An aspartate in a loop of the divalent-cation tolerance protein CutA, from the Alteromonas/Salinimonas group, lies at the heart of the site considered here. A helix flanks it on one side, and strands bearing aromatic and acidic residues on the other. The binder is an antibody Fv. All structures and binding effects below are computed, and none is measured.

Target sequence: MTIKLILCTVPNEDVANDIAYALLQNKLAACVNIIKGIRSVYEWQGKIETDTECQLIIKTNTQKVLQAYEKVSKLHPYDVPEWLELNAEASHAYGHWLQATLQ

Starting design: VH: QVQLVQSGAEVKKPGASVKVSCKASGYTDNKYFIHWVRQAPGQGLEWVGWINFLIGVPYYAQKFRGRVTMTRDTSISTAYMELSRLRSDDTAVYYCARVKLQVRKLNSILDPWGRGTLVTVSS VL: QAVLTQPPSVSGAPGQRVTISCTGSSSNIGAGTNVHWYQQLPGTAPKLLIYENNKRPSGVPDRFSGSKSGTSASLAITGLQAEDEADYYCQSVILITKRIVFGGGTQLTVL

Binder residues carry H: (heavy chain) or L: (light chain), target residues have no prefix, and numbering is sequential along each chain. In the starting model, CDR-H3 hydrogen-bonds to that aspartate, Asp79, and to Val80, while reaching Tyr42, Trp44, Glu49, Asp51 and Glu53 on the strands. CDR-H2 lies against the helix at Tyr69, Glu70 and Lys74, and CDR-L3 meets its end around Leu75 and Pro77. Each round edits the template, meaning the best design so far.

## Round 1

The H:Asn52→Met + H:Lys100→Ile + L:Thr97→Tyr variant is predicted to associate with the target far less readily than the template. H:Asn52 and H:Lys100 only graze Asp79, and L:Thr97 brushes Lys74 and Leu75. The variant cannot be placed reliably on the target. Lost polarity near the aspartate or crowding at the helix could be responsible, but the edits cannot be separated. The template stands.

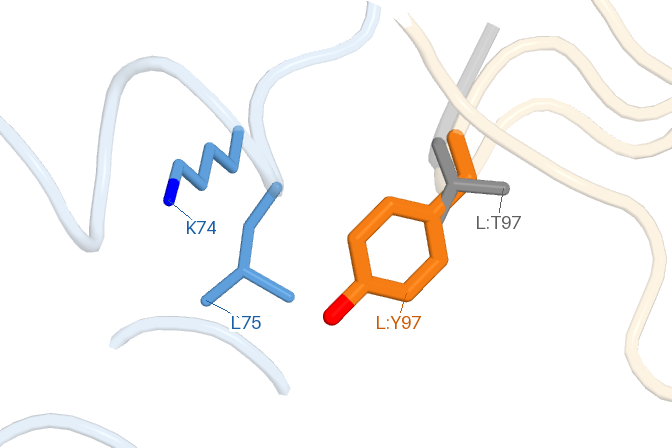
Close-up of L:Thr97→Tyr, with the old side chain in gray, the new one in orange, and target residues Lys74 and Leu75 in blue. These views use one predicted model apiece and draw its polar contacts as dashes; the text follows the consensus of the predictions, so the two can differ.

## Round 2

All told, the H:Val103→Pro variant is predicted to bind far more weakly and is dropped. The valine, in CDR-H3, rests against Val80, whereas the proline variant yields no dependable complex. Proline restricts the backbone, so it may distort a loop whose neighboring residues make main-chain hydrogen bonds to the target.

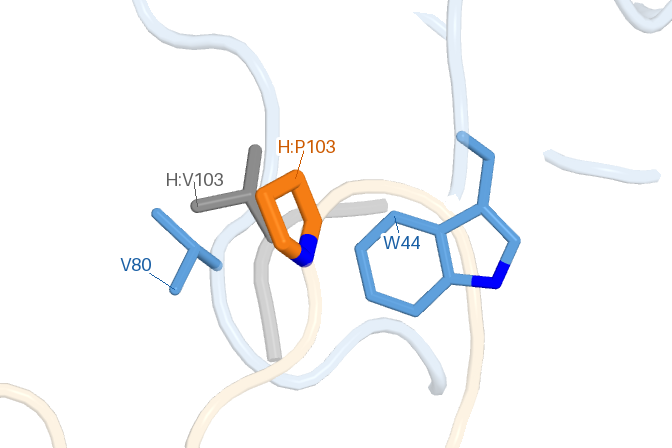
H:Val103→Pro beside Trp44 and Val80.

## Round 3

H:Val57→Leu + H:Leu101→Met + L:Ile96→Phe is evaluated for its effect on binding, and the predicted call is favorable. In CDR-H2, H:Leu57 adds Ser73 to the valine's contacts with Glu70 and Lys74. H:Met101 covers Asp79 and Val80 as the leucine does. L:Phe96 trades packing against Val15 and Leu75 for glancing contact with Asn12 and Pro77, and elsewhere H:Leu106 settles onto Pro77. Better heavy-chain packing may outweigh a looser light chain, though no single edit can be credited. The variant becomes the template.

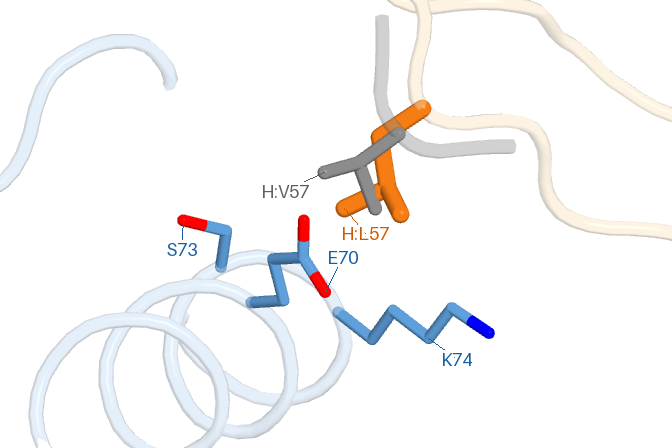
H:Val57→Leu beside Glu70, Ser73 and Lys74.

## Round 4

The L:Thr97→Gly variant is expected to associate more readily than the template and replaces it. The threonine has no persistent target contact, whereas the glycine forms a main-chain hydrogen bond with the backbone of Leu75. H:Trp50 also gains contact with Lys74, L:Leu95 meets Pro77, and H:Arg104 hydrogen-bonds to Tyr42. Removing a branched side chain plausibly lets CDR-L3 fit the helix end more closely.

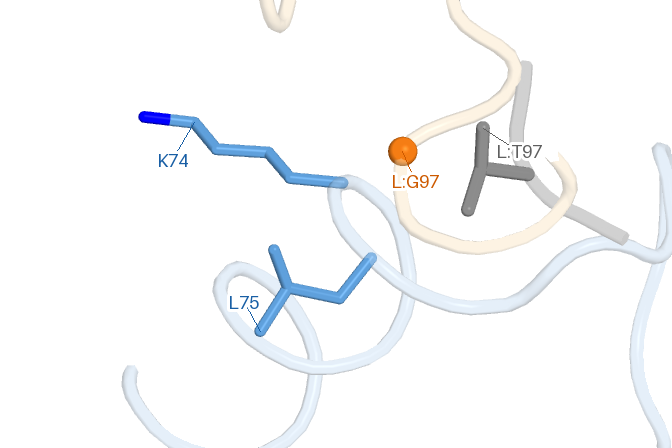
L:Thr97→Gly near Lys74 and Leu75, with the old binder laid onto the new pose.

## Round 5

Overall, the H:Arg104→Leu variant is modelled as binding more weakly and is not kept. The arginine forms salt bridges with Asp51 and Glu53, hydrogen-bonds to Tyr42, and lies against Tyr42 and Tyr78. Leucine retains Tyr78 and the backbone bond to Val80 and adds Pro81 and Glu82, but loses Tyr42 and the salt bridges. Nonpolar packing appears a poor substitute for positive charge at this acidic patch.

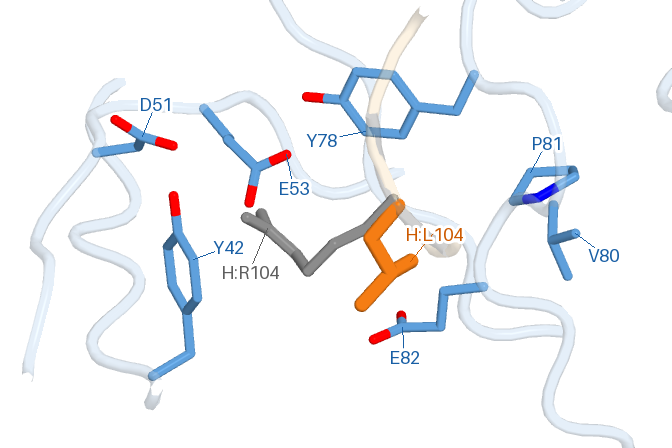
H:Arg104→Leu among Tyr42, Asp51, Glu53, Tyr78, Val80, Pro81 and Glu82.

## Round 6

For H:Leu106→Tyr, the computed call on binding is strongly unfavorable, and the template stands. The leucine sits against Pro77, while the tyrosine only skims Pro77 and Asp79. Hydrogen bonds from H:Arg104 to Tyr42 and from L:Lys98 to the Ser73 backbone also disappear. The rigid ring probably fits badly enough to disturb both CDR3 loops.

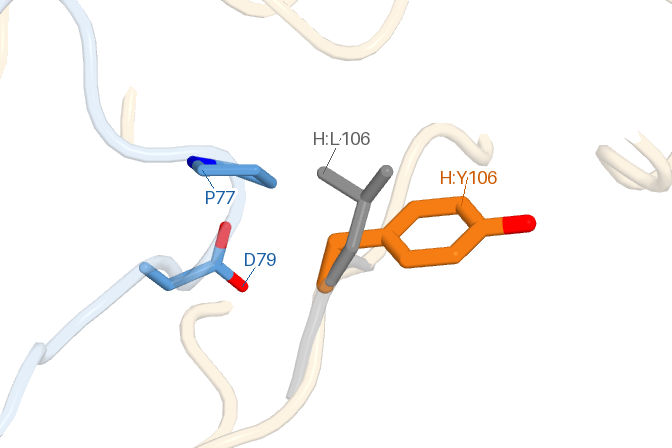
H:Leu106→Tyr beside Pro77 and Asp79.

## Round 7

The H:Gln102→His + H:Arg104→Asp + L:Phe96→Lys variant is predicted to associate much less readily and is set aside. H:His102 preserves the glutamine's contacts with Trp44 and Asp79. H:Asp104 keeps Tyr78 and Val80 and bonds to the Glu82 backbone, but gives up Tyr42, Asp51 and Glu53. L:Phe96 lies against Asp18 and Leu75 in this template, and the lysine retains only Leu75. Elsewhere H:Leu57 gains Ser73 and H:Trp50 leaves Lys74. Repulsion between H:Asp104 and the acidic strands is a likely contributor, though it is not isolated.

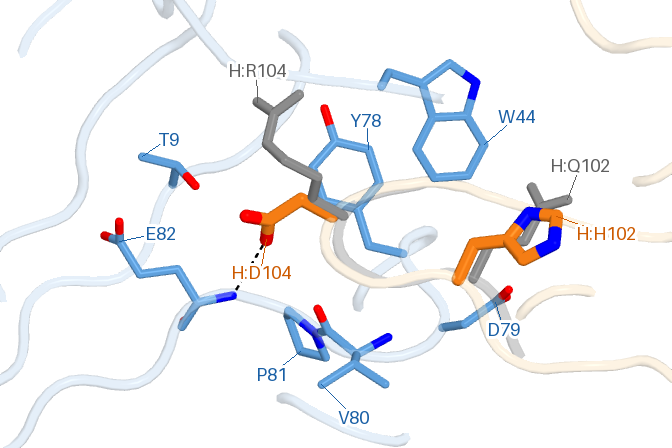
H:Arg104→Asp + H:Gln102→His near Trp44, Tyr78, Asp79, Val80 and Glu82.

## Round 8

All told, the H:Tyr59→Pro variant is expected to bind more weakly, leaving the template unchanged. The CDR-H2 tyrosine lies against Lys74, and proline makes no lasting contact. An aromatic ring can cover the hydrocarbon stem of a lysine, which proline is probably too short to reach.

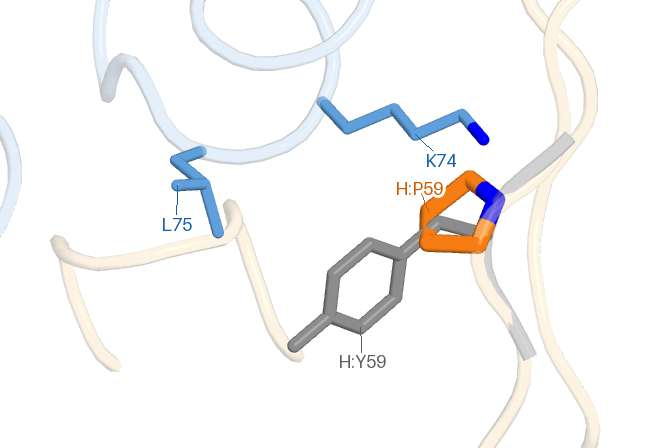
H:Tyr59→Pro beside Lys74 and Leu75.

## Round 9

H:Tyr59→Arg + H:Met101→Phe + L:Leu95→Ile is evaluated for binding, and the predicted call is strongly unfavorable. In the template, H:Tyr59 contacts Lys74, H:Met101 covers Asp79 and Val80, and L:Leu95 meets Pro77. No trustworthy arrangement emerges for the variant, so repulsion from Lys74 and poor shape fit at the other positions remain conjectures. None of the edits is kept.

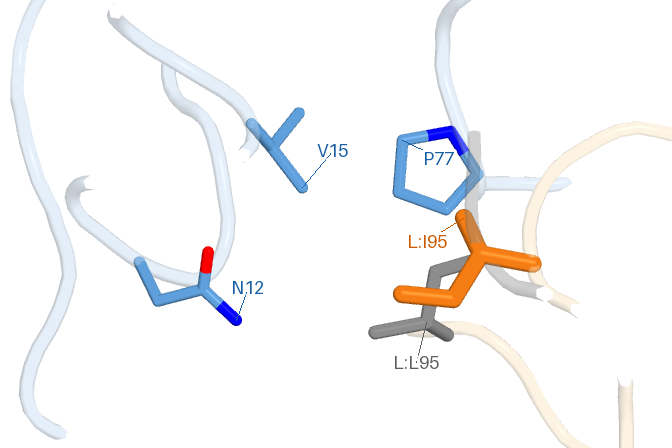
L:Leu95→Ile near Asn12, Val15 and Pro77.

## Round 10

The L:Phe96→Ile variant is computed to associate more readily and becomes the template. Isoleucine, the starting residue here, keeps the phenylalanine's contacts with Asp18 and Leu75 and adds Val15, while H:Leu57 picks up Ser73. With L:Gly97 alongside, a compact aliphatic side chain seems to suit these helical residues better than a flat ring.

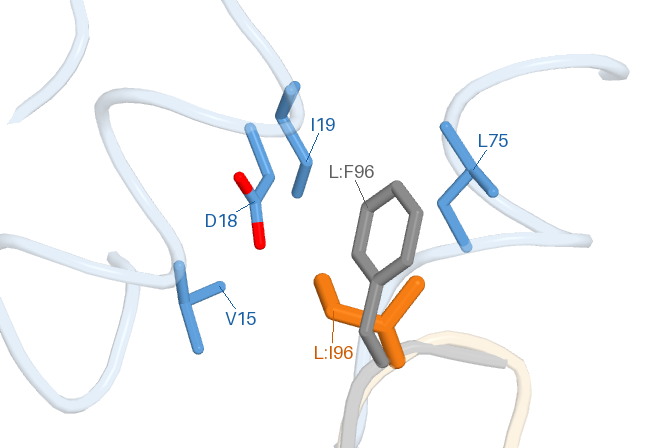
L:Phe96→Ile among Val15, Asp18, Ile19 and Leu75.

## Round 11

On balance, the H:Arg104→Lys variant is predicted to bind more weakly, so arginine stays. In this comparison either residue lies against Tyr42 and Tyr78, pairs with Glu53 and bonds to the Val80 backbone. The contacts therefore do not explain the difference. Arginine's broad, flat guanidinium group may offer a fit that charge alone cannot.

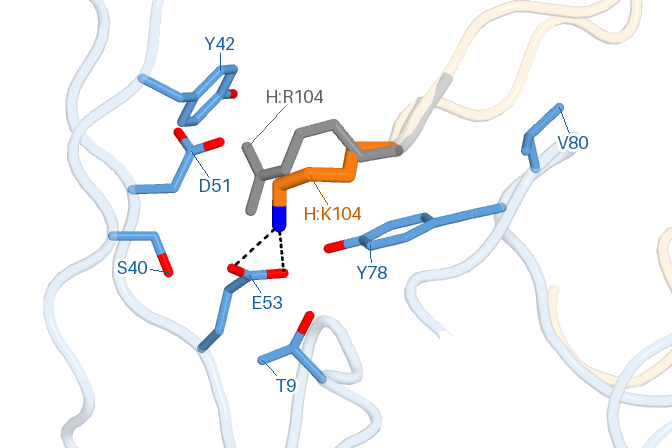
H:Arg104→Lys among Tyr42, Asp51, Glu53, Tyr78 and Val80.

## Round 12

H:Lys105→Val is assessed for its effect on binding, and the computed call is unfavorable. Valine preserves the Trp44 contact and the backbone bond to Asp79, but loses the Glu49 salt bridge and the hydrogen bond and packing with Tyr42. H:Arg104 also leaves Tyr78. Lysine apparently serves by running a long stem past the aromatic rings to deliver a charge, and it is retained.

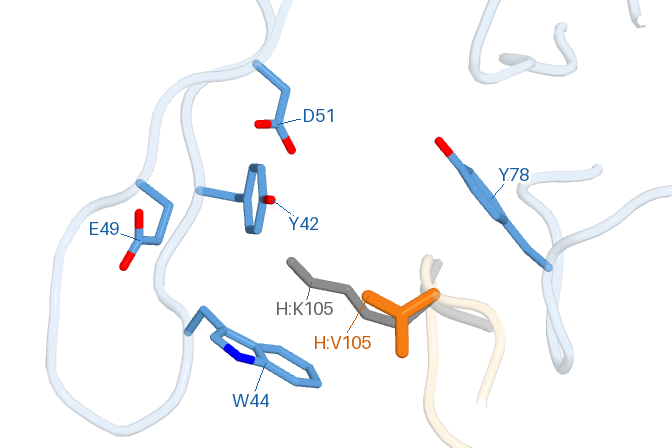
H:Lys105→Val among Tyr42, Trp44, Glu49, Asp51 and Tyr78.

## Round 13

The H:Leu106→Phe + L:Gly97→Gln variant is expected to associate far less readily and is discarded. The template residues supply packing against Pro77 and the backbone bond to Leu75, respectively, while the variant has no reliably modelled binding mode. Added bulk at either position could be the cause, in line with rounds 4 and 6.

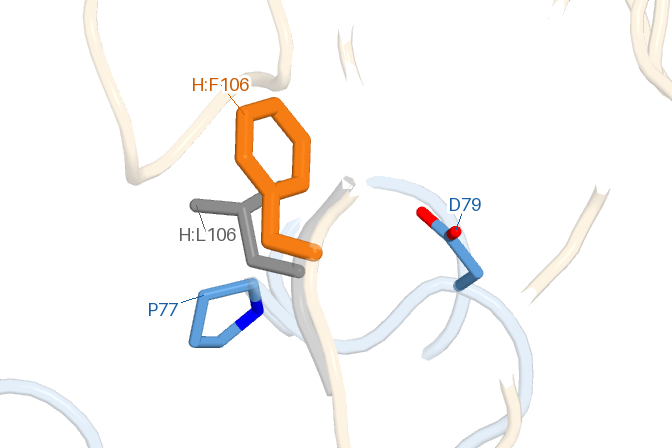
H:Leu106→Phe beside Pro77 and Asp79.

## Round 14

Taken as a whole, the H:Lys100→Gln + H:Leu106→Arg + H:Asn107→Ser variant is predicted to bind more weakly and is not adopted. H:Gln100 grazes Asp79 as the lysine does, and H:Arg106 maintains the Pro77 contact. H:Ser107 only brushes Asp79, without the asparagine's backbone hydrogen bond, and H:Arg104 loses Tyr78. CDR-H3 may sit less snugly, but no individual edit can be blamed.

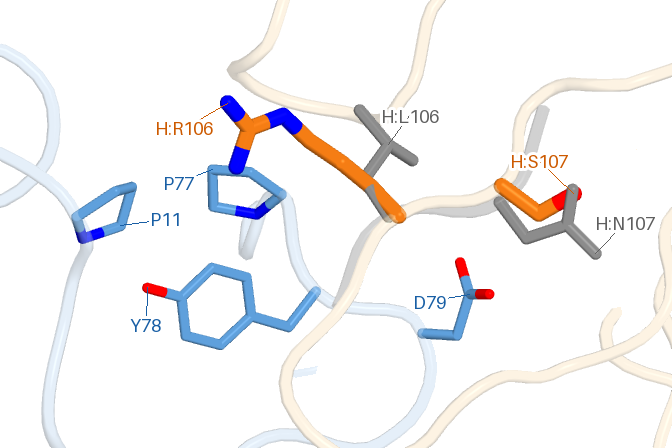
H:Leu106→Arg + H:Asn107→Ser near Pro11, Pro77, Tyr78 and Asp79.

## Round 15

For H:Asn107→Gly, the predicted call on binding is unfavorable, and the template stands. The backbone hydrogen bond to Asp79 survives, so local contacts do not account for the result, although L:Lys98 loses its bond to the Ser73 backbone. Glycine may leave this part of CDR-H3 too flexible.

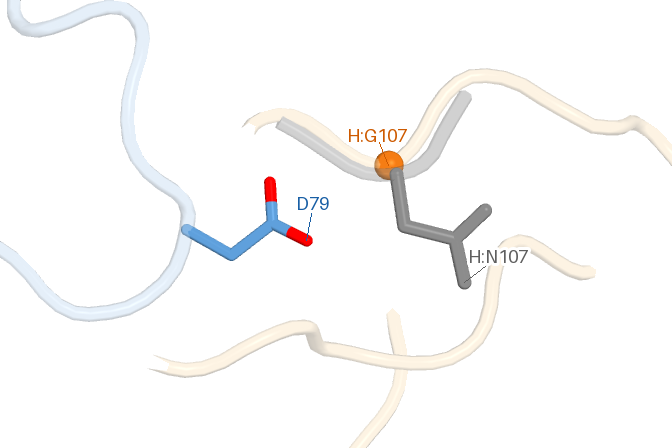
H:Asn107→Gly beside Asp79.

## Round 16

The L:Gly97→Asn variant is modelled as associating less readily, so glycine stays. Asparagine keeps the backbone bond to Leu75, and even adds packing against that residue and a hydrogen bond to the Lys74 backbone. These gains leave the outcome unexplained. Accommodating a side chain here may cost more, in strain or lost hydration, than its contacts repay.

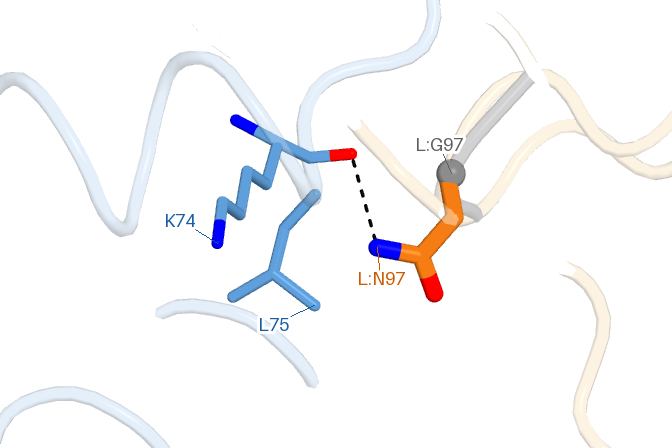
L:Gly97→Asn beside Lys74 and Leu75.

## Round 17

All told, the H:Leu106→Arg + L:Leu95→Gly variant is predicted to bind far more weakly and is dropped. Both leucines rest against Pro77 in the template. H:Arg106 still does, but L:Gly95 has no stable contact, and H:Trp50 leaves Lys74. Uncovering part of the proline ring is a plausible cost, though the arginine may also contribute.

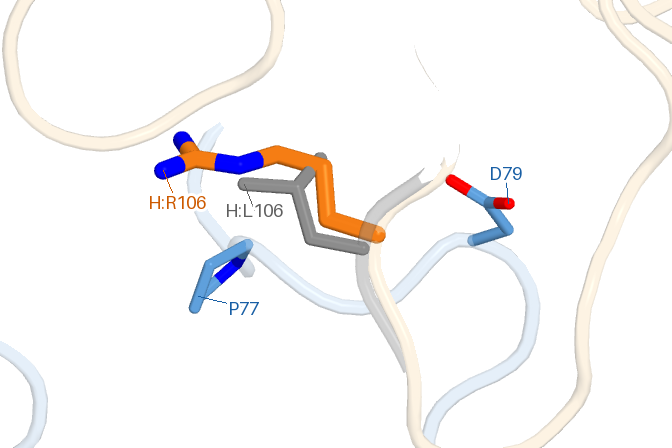
H:Leu106→Arg beside Pro77 and Asp79.

## Round 18

H:Leu57→Val + H:Asn107→Ser is evaluated for its effect on binding, and the computed call is favorable. H:Val57 keeps Glu70 and Lys74 while giving up Ser73, and H:Ser107 preserves the backbone hydrogen bond to Asp79. The contacts offer no clear reason for the gain, and neither edit is tested alone. Serine is at least acceptable in this setting, despite its presence in round 14. Both edits are carried forward.

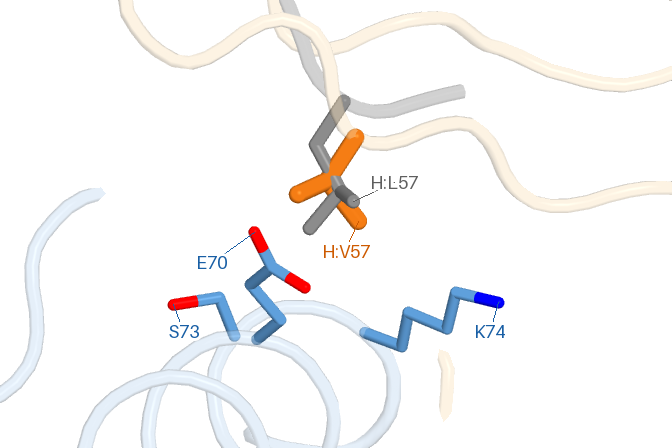
H:Leu57→Val beside Glu70, Ser73 and Lys74.

## The resulting design

The round 18 variant is the best overall, with a confidently modelled interface and predicted binding far better than that of the start. Its net edits are H:Leu101→Met + H:Asn107→Ser + L:Thr97→Gly.

Final design: VH: QVQLVQSGAEVKKPGASVKVSCKASGYTDNKYFIHWVRQAPGQGLEWVGWINFLIGVPYYAQKFRGRVTMTRDTSISTAYMELSRLRSDDTAVYYCARVKMQVRKLSSILDPWGRGTLVTVSS VL: QAVLTQPPSVSGAPGQRVTISCTGSSSNIGAGTNVHWYQQLPGTAPKLLIYENNKRPSGVPDRFSGSKSGTSASLAITGLQAEDEADYYCQSVILIGKRIVFGGGTQLTVL

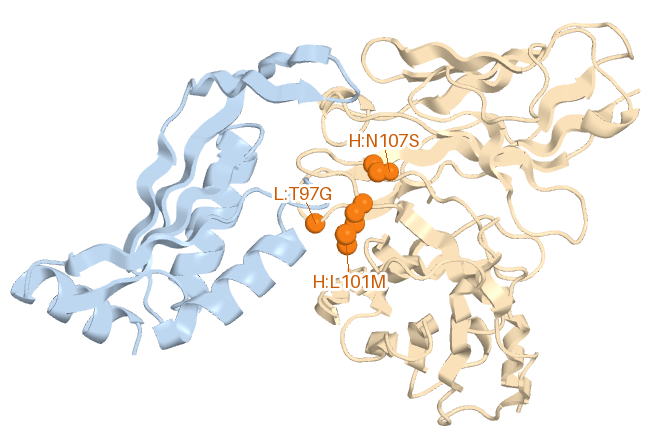
The whole final complex, with the target in pale blue, the binder in pale orange, and side chains that differ from the start as orange spheres.

## What the target wants

The predictions favor a CDR-H3 whose backbone hydrogen-bonds to Asp79 and Val80 while long, positive side chains reach the acidic strands. H:Arg104, facing Asp51 and Glu53, is preferred even to lysine, and H:Lys105 passes Tyr42 and Trp44 to meet Glu49.

Around this core, they favor moderately sized aliphatic residues: H:Met101 and H:Val103 at Val80, H:Leu106 and L:Leu95 at Pro77, and L:Ile96 at Leu75. Aromatic H:Tyr59 covers Lys74 alongside H:Trp50 and H:Val57, and L:Gly97 bonds backbone to backbone with Leu75.

They disfavor proline at H:103 or H:59, loss of positive charge at H:104 or H:105, an aromatic ring at H:106, and glycine at H:107. At L:97, by contrast, glycine is preferred to threonine or asparagine, even when the larger residue makes more contact with the target.